Engineer: A proline in a loop of histone acetyltransferase HPA2, from Bacillales, sits among the phenylalanines of a 90-residue minibinder.

The target is: MELQSFNQSYQHLINEYQLVESQLKFTGHPRECLKLASNSRTPILAIVEGKLVTYFDLHQQEGVAPYSDNCNAILVRAFSTEVNEQGKGYAKQALQLLPAYVQKNFPHINEIVLAVNVANTAAQNLYKKCGFKDYGVRRQGPKGELIVMSFLF

The starting binder is: SAADASAPEARALAEEVLELLEEFKRVAHRLVHGSPIGSPKNERLNRELVGVFHRAERVFRQAVIALKANGLEEELEELQEAYFAEVFPQ

A model of the two together, with the target as the first chain:
């Protein structure tokens, strides 16, 4: 698996990427997420054998402010796995590669954060297995209470 | 107490939230477009944005309690939609 930032050569992979309605209730399709790209919000593609299997954004600055007081934190958001590639461990693989990717490409970042609904025990357990910890930070999200989990370098 | 707020007071809290959301938006725009990451200006704007968020969140919680206590459900729903769209976007 290889993590890559988006460029136009990957547009066809984004166009072929499929999510079902149950996923789209909780995350945007990567083609819509690309429209939000900026100097503070970087689209990331997880690629296996030329196929886009997992997508997420890394969001600095204004994206982090609602979740953390740390100016040097980076938020993982809009995380999804392609519908036909689910159940193969790709989400875990991407999250395990993420700390090294961030250290290389965002050397000023000292913390990776994500938010997960308190009811989503499966995702919480996945993030714990990937080195994220719950330090007690909570937020009220649109779909209920969120746990903010952190990877500290 | 926000639970004891009158309907005019509940609406005033909701208006304060909307003002803080506009401030959050303005500071976020300056942060993204007007300051290099790591610069002293960027650090100052980031601290300002975090401060605006904490104020907005505190007043939002009070507004929710006050609007519920007064049965102002349509205004509550509109406020929640505006708040979450700005603070917790996709």
């Amino acid at each position: 698996m290889e993590l890559q930032s988006f460029n136009q050569s990957y547009q066809h992979l984004i166009n072929e990427y499929q999510l079902v309605e149950s996923q789209l209730k909780f995350t945007g399709h990567p083609r819509e997420c690309l429209k939000l790209a900026s100097n503070s919000r970087t689209p990331i593609l997880a690629i296996v054998e030329g196929k886009l299997v997992t997508y997420f954004d890394l969001h600095q600055q204004e994206g982090v402010a609602p979740y953390s007081d740390n100016c040097n934190a980076i938020l993982v958001r809009a995380f999804s796995t392609e519908v036909n590639e689910q159940g193969k461990g790709y989400a875990k693989q991407a999250l395990q590669l993420l700390p090294a990717y961030v250290q290389k490409n965002f050397p000023h970042i000292n913390e990776i954060v994500l938010a997960v609904n308190v009811a989503n025990t499966a995702a919480q357990n996945l993030y714990k297995k990937c080195g994220f910890k719950d330090y007690g930070v909570r937020r009220q999200g649109p779909k209920g209470e969120l746990i903010v989990m952190s990877f500290l370098f | 107490s926000a639970a004891d707020a009158s309907a005019p007071e509940a609406r005033a809290l909701a208006e304060e939230v909307l003002e803080l959301l506009e401030e959050f938006k303005r500071v976020a725009h300056r942060l993204v477009h007007g300051s290099p990451i790591g610069s002293p200006k960027n650090e100052r704007l980031n601290r300002e944005l975090v401060g605006v968020f904490h104020r907005a969140e505190r007043v939002f919680r009070q507004a929710v309690i006050a609007l519920k206590a007064n049965g102002l459900e349509e205004e509550l729903e509109e406020l929640q939609e505006a708040y979450f769209a700005e603070v917790f976007p996709q």

Analyst: That is target P66, met by binder F24, F53 and F88. All structures and effects on binding here are computed predictions, not measurements. Each mutant is built on the best binder so far, the template, and compared with it.

Engineer: Does F84->Y, in helix 3, lose or gain affinity?

Analyst: Neither is predicted, so the template stays. Both rings rest on target loop residues G141 and P142, and the added hydroxyl seems merely tolerated.

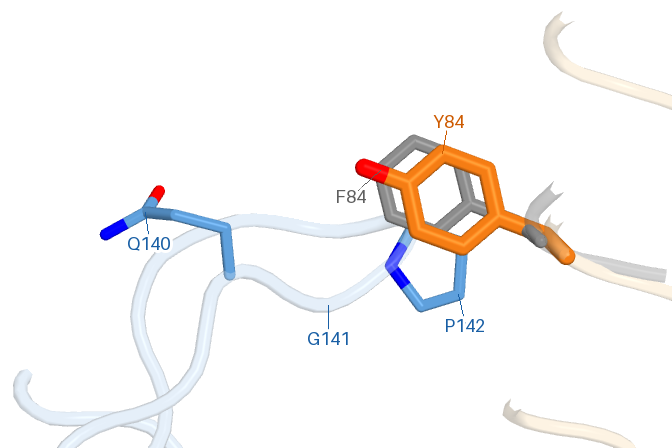
F84->Y, with the old side chain gray, the new one orange, and target Q140, G141 and P142 blue. Only one of the repeated predictions is pictured each time, with dashes for its possible hydrogen bonds; a bond that most other predictions lack is treated as absent in the text.

Engineer: Tell me whether N42->H, in helix 2, gains or loses affinity.

Analyst: It gains predicted affinity and becomes the template. Histidine packs against target Q61, where asparagine made a hydrogen bond. Binder N46 gains a bond to the target's D69 backbone as binder H54 loses its bond to D69, so the benefit may lie in how the helix settles.

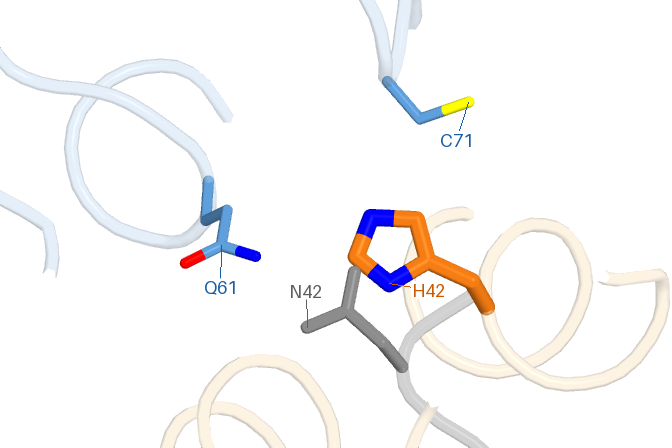
N42->H beside target Q61 and C71.

Engineer: Should H33->E with F84->Y go into affinity maturation?

Analyst: Optional; predicted binding seems unaffected, and neither is kept. Glutamate in helix 1 turns a glancing contact with target N39 into a hydrogen bond, while tyrosine keeps the ring's contacts. The new bond may only repay the cost of displacing water.

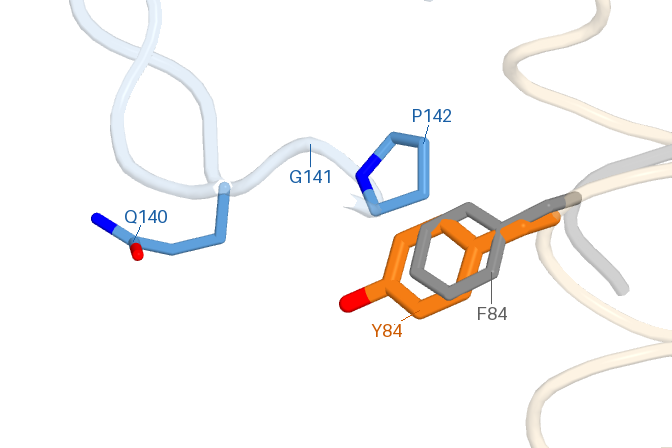
F84->Y beside target Q140, G141 and P142.

Engineer: Is the mutant with N46->L and H54->Y stronger or weaker than the template?

Analyst: Much weaker, by prediction. On helix 2, leucine still touches target C71 but cannot bond to the target's D69 backbone. Tyrosine bonds to target R139, which histidine only grazed. Losing the backbone bond may hurt, but so may the larger ring.

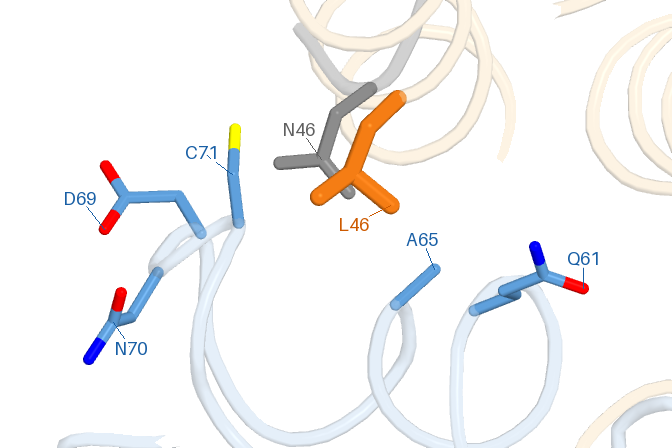
N46->L beside target Q61, A65, D69, N70 and C71.

Engineer: Is F84->V expected to keep, gain or lose binding?

Analyst: It is expected to lose binding. Valine reaches target P142 but not G141, and binder F88 shifts from target P66 and R139 to P142. A short, branched side chain probably cannot cover this loop as a flat ring does.

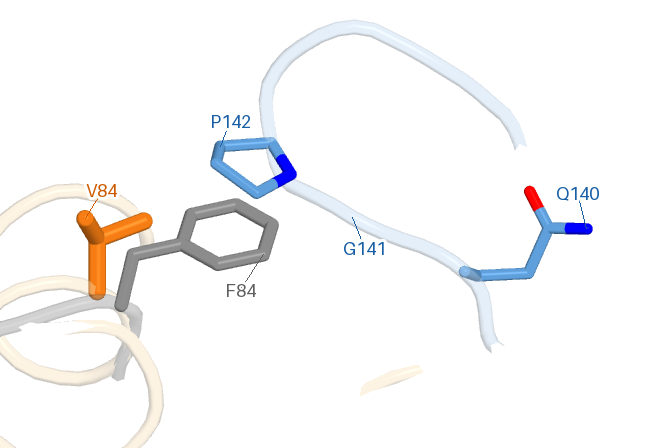
F84->V beside target Q140, G141 and P142.

Engineer: Is the L49->P mutant a poorer binder?

Analyst: Yes, far poorer in the prediction. Leucine lies against target E62 and A65, whereas proline scarcely reaches A65. Proline also lacks a backbone amide hydrogen and may distort helix 2.

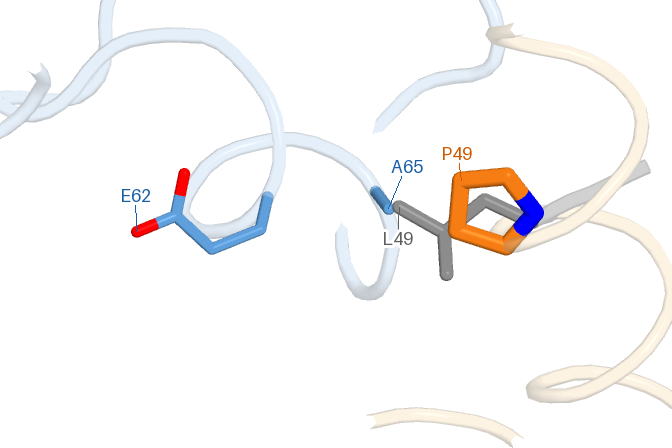
L49->P beside target E62 and A65.

Engineer: Does V50->I lose or gain affinity?

Analyst: It loses predicted affinity. This helix 2 position still meets target A65 and D69, but binder N46 loses its bond to the D69 backbone while binder H54 regains one to D69. The extra carbon may nudge the helix out of its better arrangement.

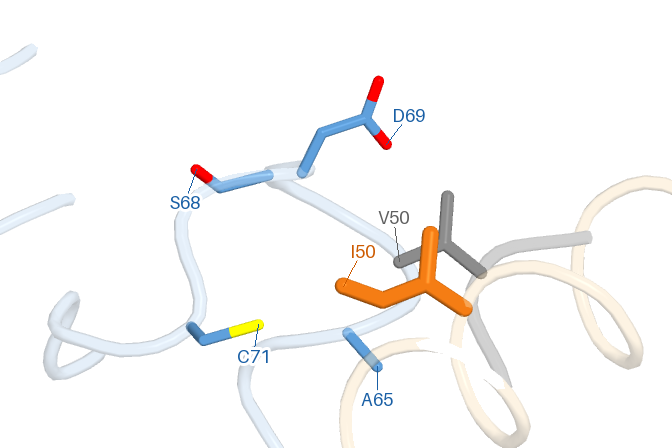
V50->I beside target A65, S68, D69 and C71.

Engineer: Tell me whether V50->I with Q90->L gains or loses affinity.

Analyst: It is predicted to lose affinity. The terminal leucine keeps the backbone bonds to target R41 and R77 and adds packing on target G28, C33 and L36. Isoleucine, however, leaves target A65, and binder N46 again loses its bond. The added nonpolar contact apparently cannot rescue V50->I.

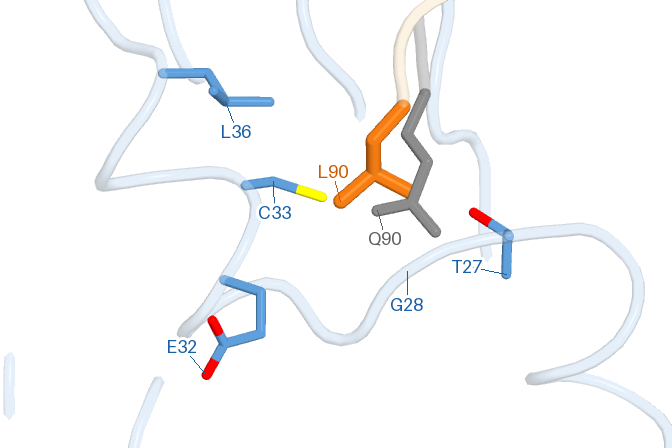
Q90->L beside target G28, C33 and L36.

Engineer: Should V32->F with F53->L go into affinity maturation?

Analyst: No; the pair seems to undermine predicted binding severely. In the template, V32 on helix 1 meets target S40 and Q61, and F53 on helix 2 meets target P66 and R139. The mutant cannot be placed reliably, so crowding at 32 and a missing ring at 53 are only guesses.

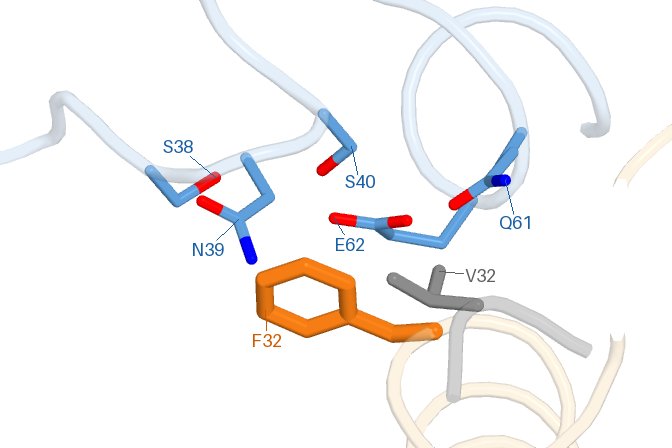
V32->F with target N39, S40, Q61 and E62.

Engineer: Does I37->Q with L49->Y make a stronger or weaker binder?

Analyst: Much weaker, as modelled. In the binder's loop, glutamine keeps isoleucine's contact with target H108 and adds bonds to target Q60 and H108. Tyrosine retains leucine's packing partners and bonds to the target's E62 backbone. These contacts don't explain the loss, though burying polar groups can be costly.

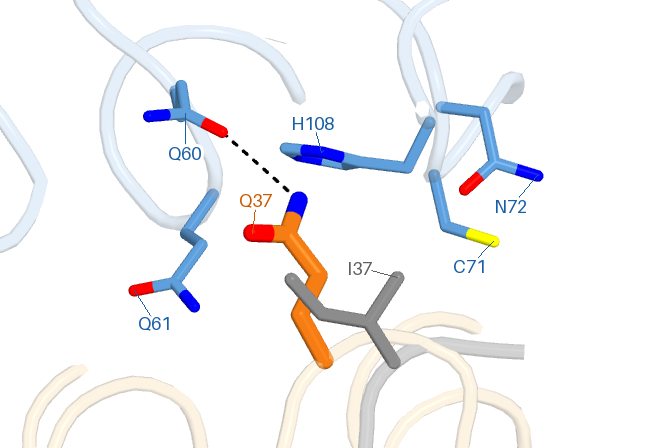
I37->Q beside target Q60, Q61 and H108.

Engineer: Is F53->Y expected to keep, gain or lose binding?

Analyst: It is expected to keep it, and the template stays. Either ring lies against target P66 and R139, which suggests that the aromatic face matters more than the hydroxyl.

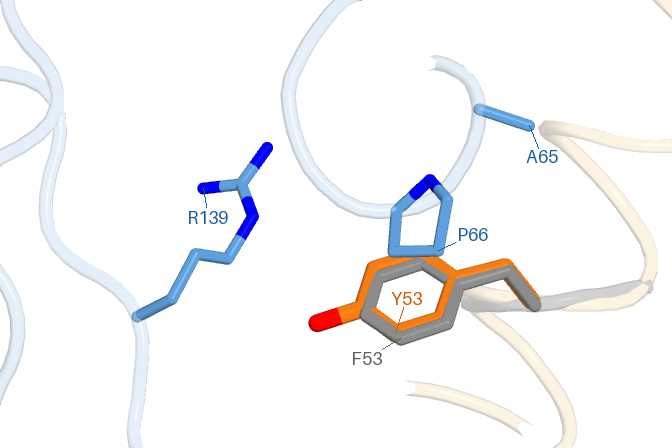
F53->Y beside target A65, P66 and R139.

Engineer: Is the L49->S mutant a poorer binder?

Analyst: Yes, it is predicted to be far poorer. Serine gives up target E62 and only brushes A65. Proline does likewise, so lost nonpolar packing plausibly contributes to both results.

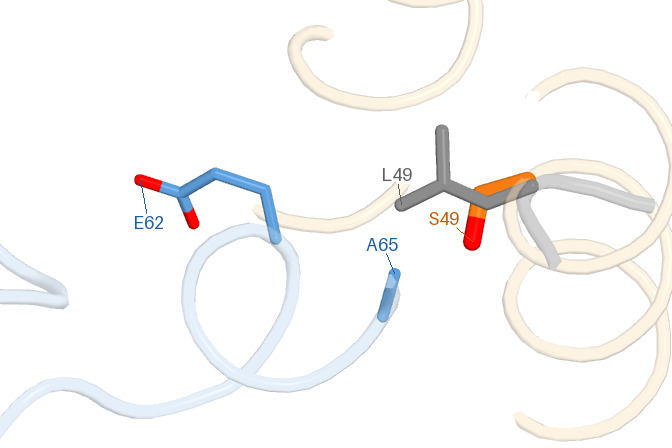
L49->S beside target E62 and A65.

Engineer: Does P89->Y, in the binder's tail, lose or gain affinity?

Analyst: It loses computed affinity. The backbone bond to target R77 survives, but side-chain packing moves from R77 to target L36, and binder F88 leaves target R139. Proline's rigidity may help position the tail.

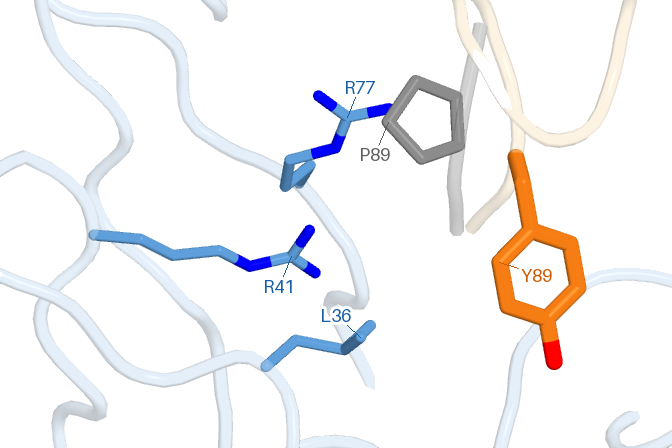
P89->Y beside target L36, R41 and R77.

Engineer: Tell me whether V32->Q with F84->L gains or loses affinity.

Analyst: It loses a great deal of predicted affinity. Glutamine bonds to target E62 in place of valine's contacts with S40 and Q61, and leucine holds target P142 but not G141. Binder N46 loses its bond while binder E57 and F60 reach target Q140, suggesting a shifted pose that either mutation could cause.

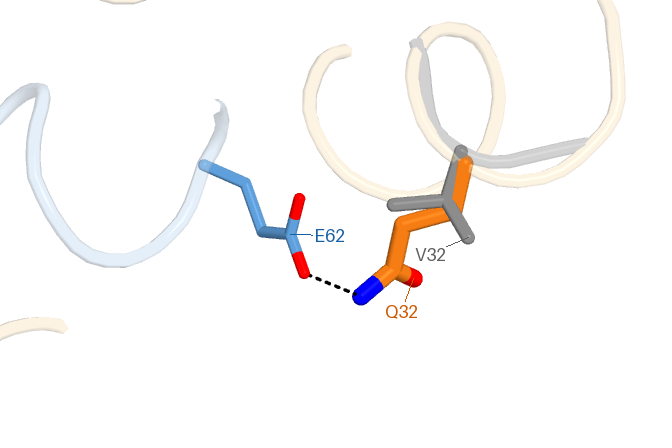
V32->Q beside target E62, with the old binder laid onto the new pose.

Engineer: Should P36->E with V87->L go into affinity maturation?

Analyst: Yes; the pair seems to boost predicted binding, and this mutant becomes the template. Before and after, loop position 36 has no lasting target contact, and position 87 in helix 3 only skims target P66. The effect looks indirect: target Q61 now bonds to binder H42 and the L31 backbone, and packs against binder I37. Neither mutation can be credited alone.

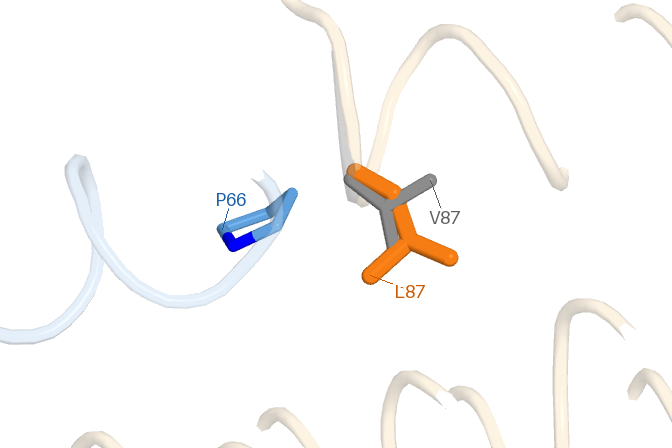
V87->L beside target P66.

Engineer: Is the mutant with L49->D and F84->D stronger or weaker than this template?

Analyst: Far weaker by prediction, with no dependable placement on the target. Leucine's packing on target E62 and A65, and phenylalanine's on G141 and P142, would fall to short, charged side chains. Aspartate at 49 might also repel target E62.

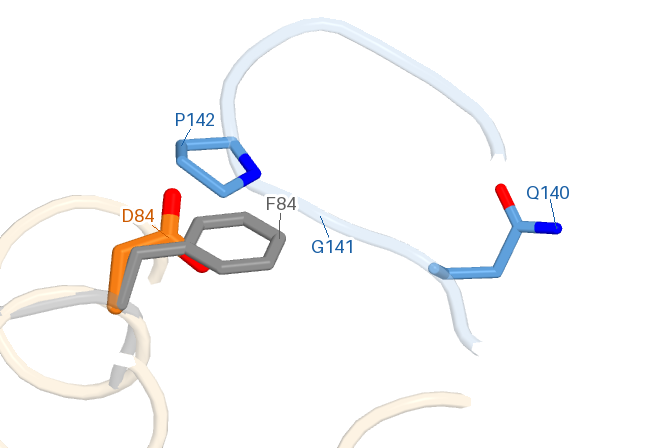
F84->D beside target Q140, G141 and P142, with the mutant laid onto the template's pose.

Engineer: Which design comes out best overall?

Analyst: The one carrying N42->H, P36->E and V87->L. It is predicted to bind far better than the start, and its interface is modelled with confidence.

Its sequence is: SAADASAPEARALAEEVLELLEEFKRVAHRLVHGSEIGSPKHERLNRELVGVFHRAERVFRQAVIALKANGLEEELEELQEAYFAELFPQ

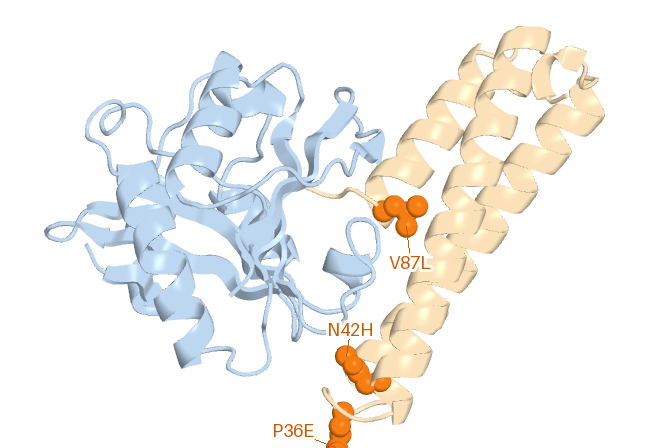
The final complex, with the target pale blue, the binder pale orange, and binder E36, H42 and L87 as orange spheres.

Engineer: What does this target want from a binder?

Analyst: The predictions favor rings against its loop prolines: binder F24, F53 and F88 around target P66, and binder F84 over target G141 and P142. Tyrosine serves equally at 53 or 84. Near target A65, they favor leucine at binder position 49 and valine at 50.

Around that nonpolar core, they favor binder H42 at target Q61, binder N46 bonded to the target's D69 backbone, and a tail that keeps P89 and offers its backbone to target R41 and R77. Binder E36 and L87 are favored as a pair.

They argue against proline or serine at 49, isoleucine at 50, valine at 84, tyrosine at 89, and paired aspartates at 49 and 84. Extra hydrogen bonds or packing alone are no reason to keep a mutation, since several mutants add them and are still predicted to bind worse.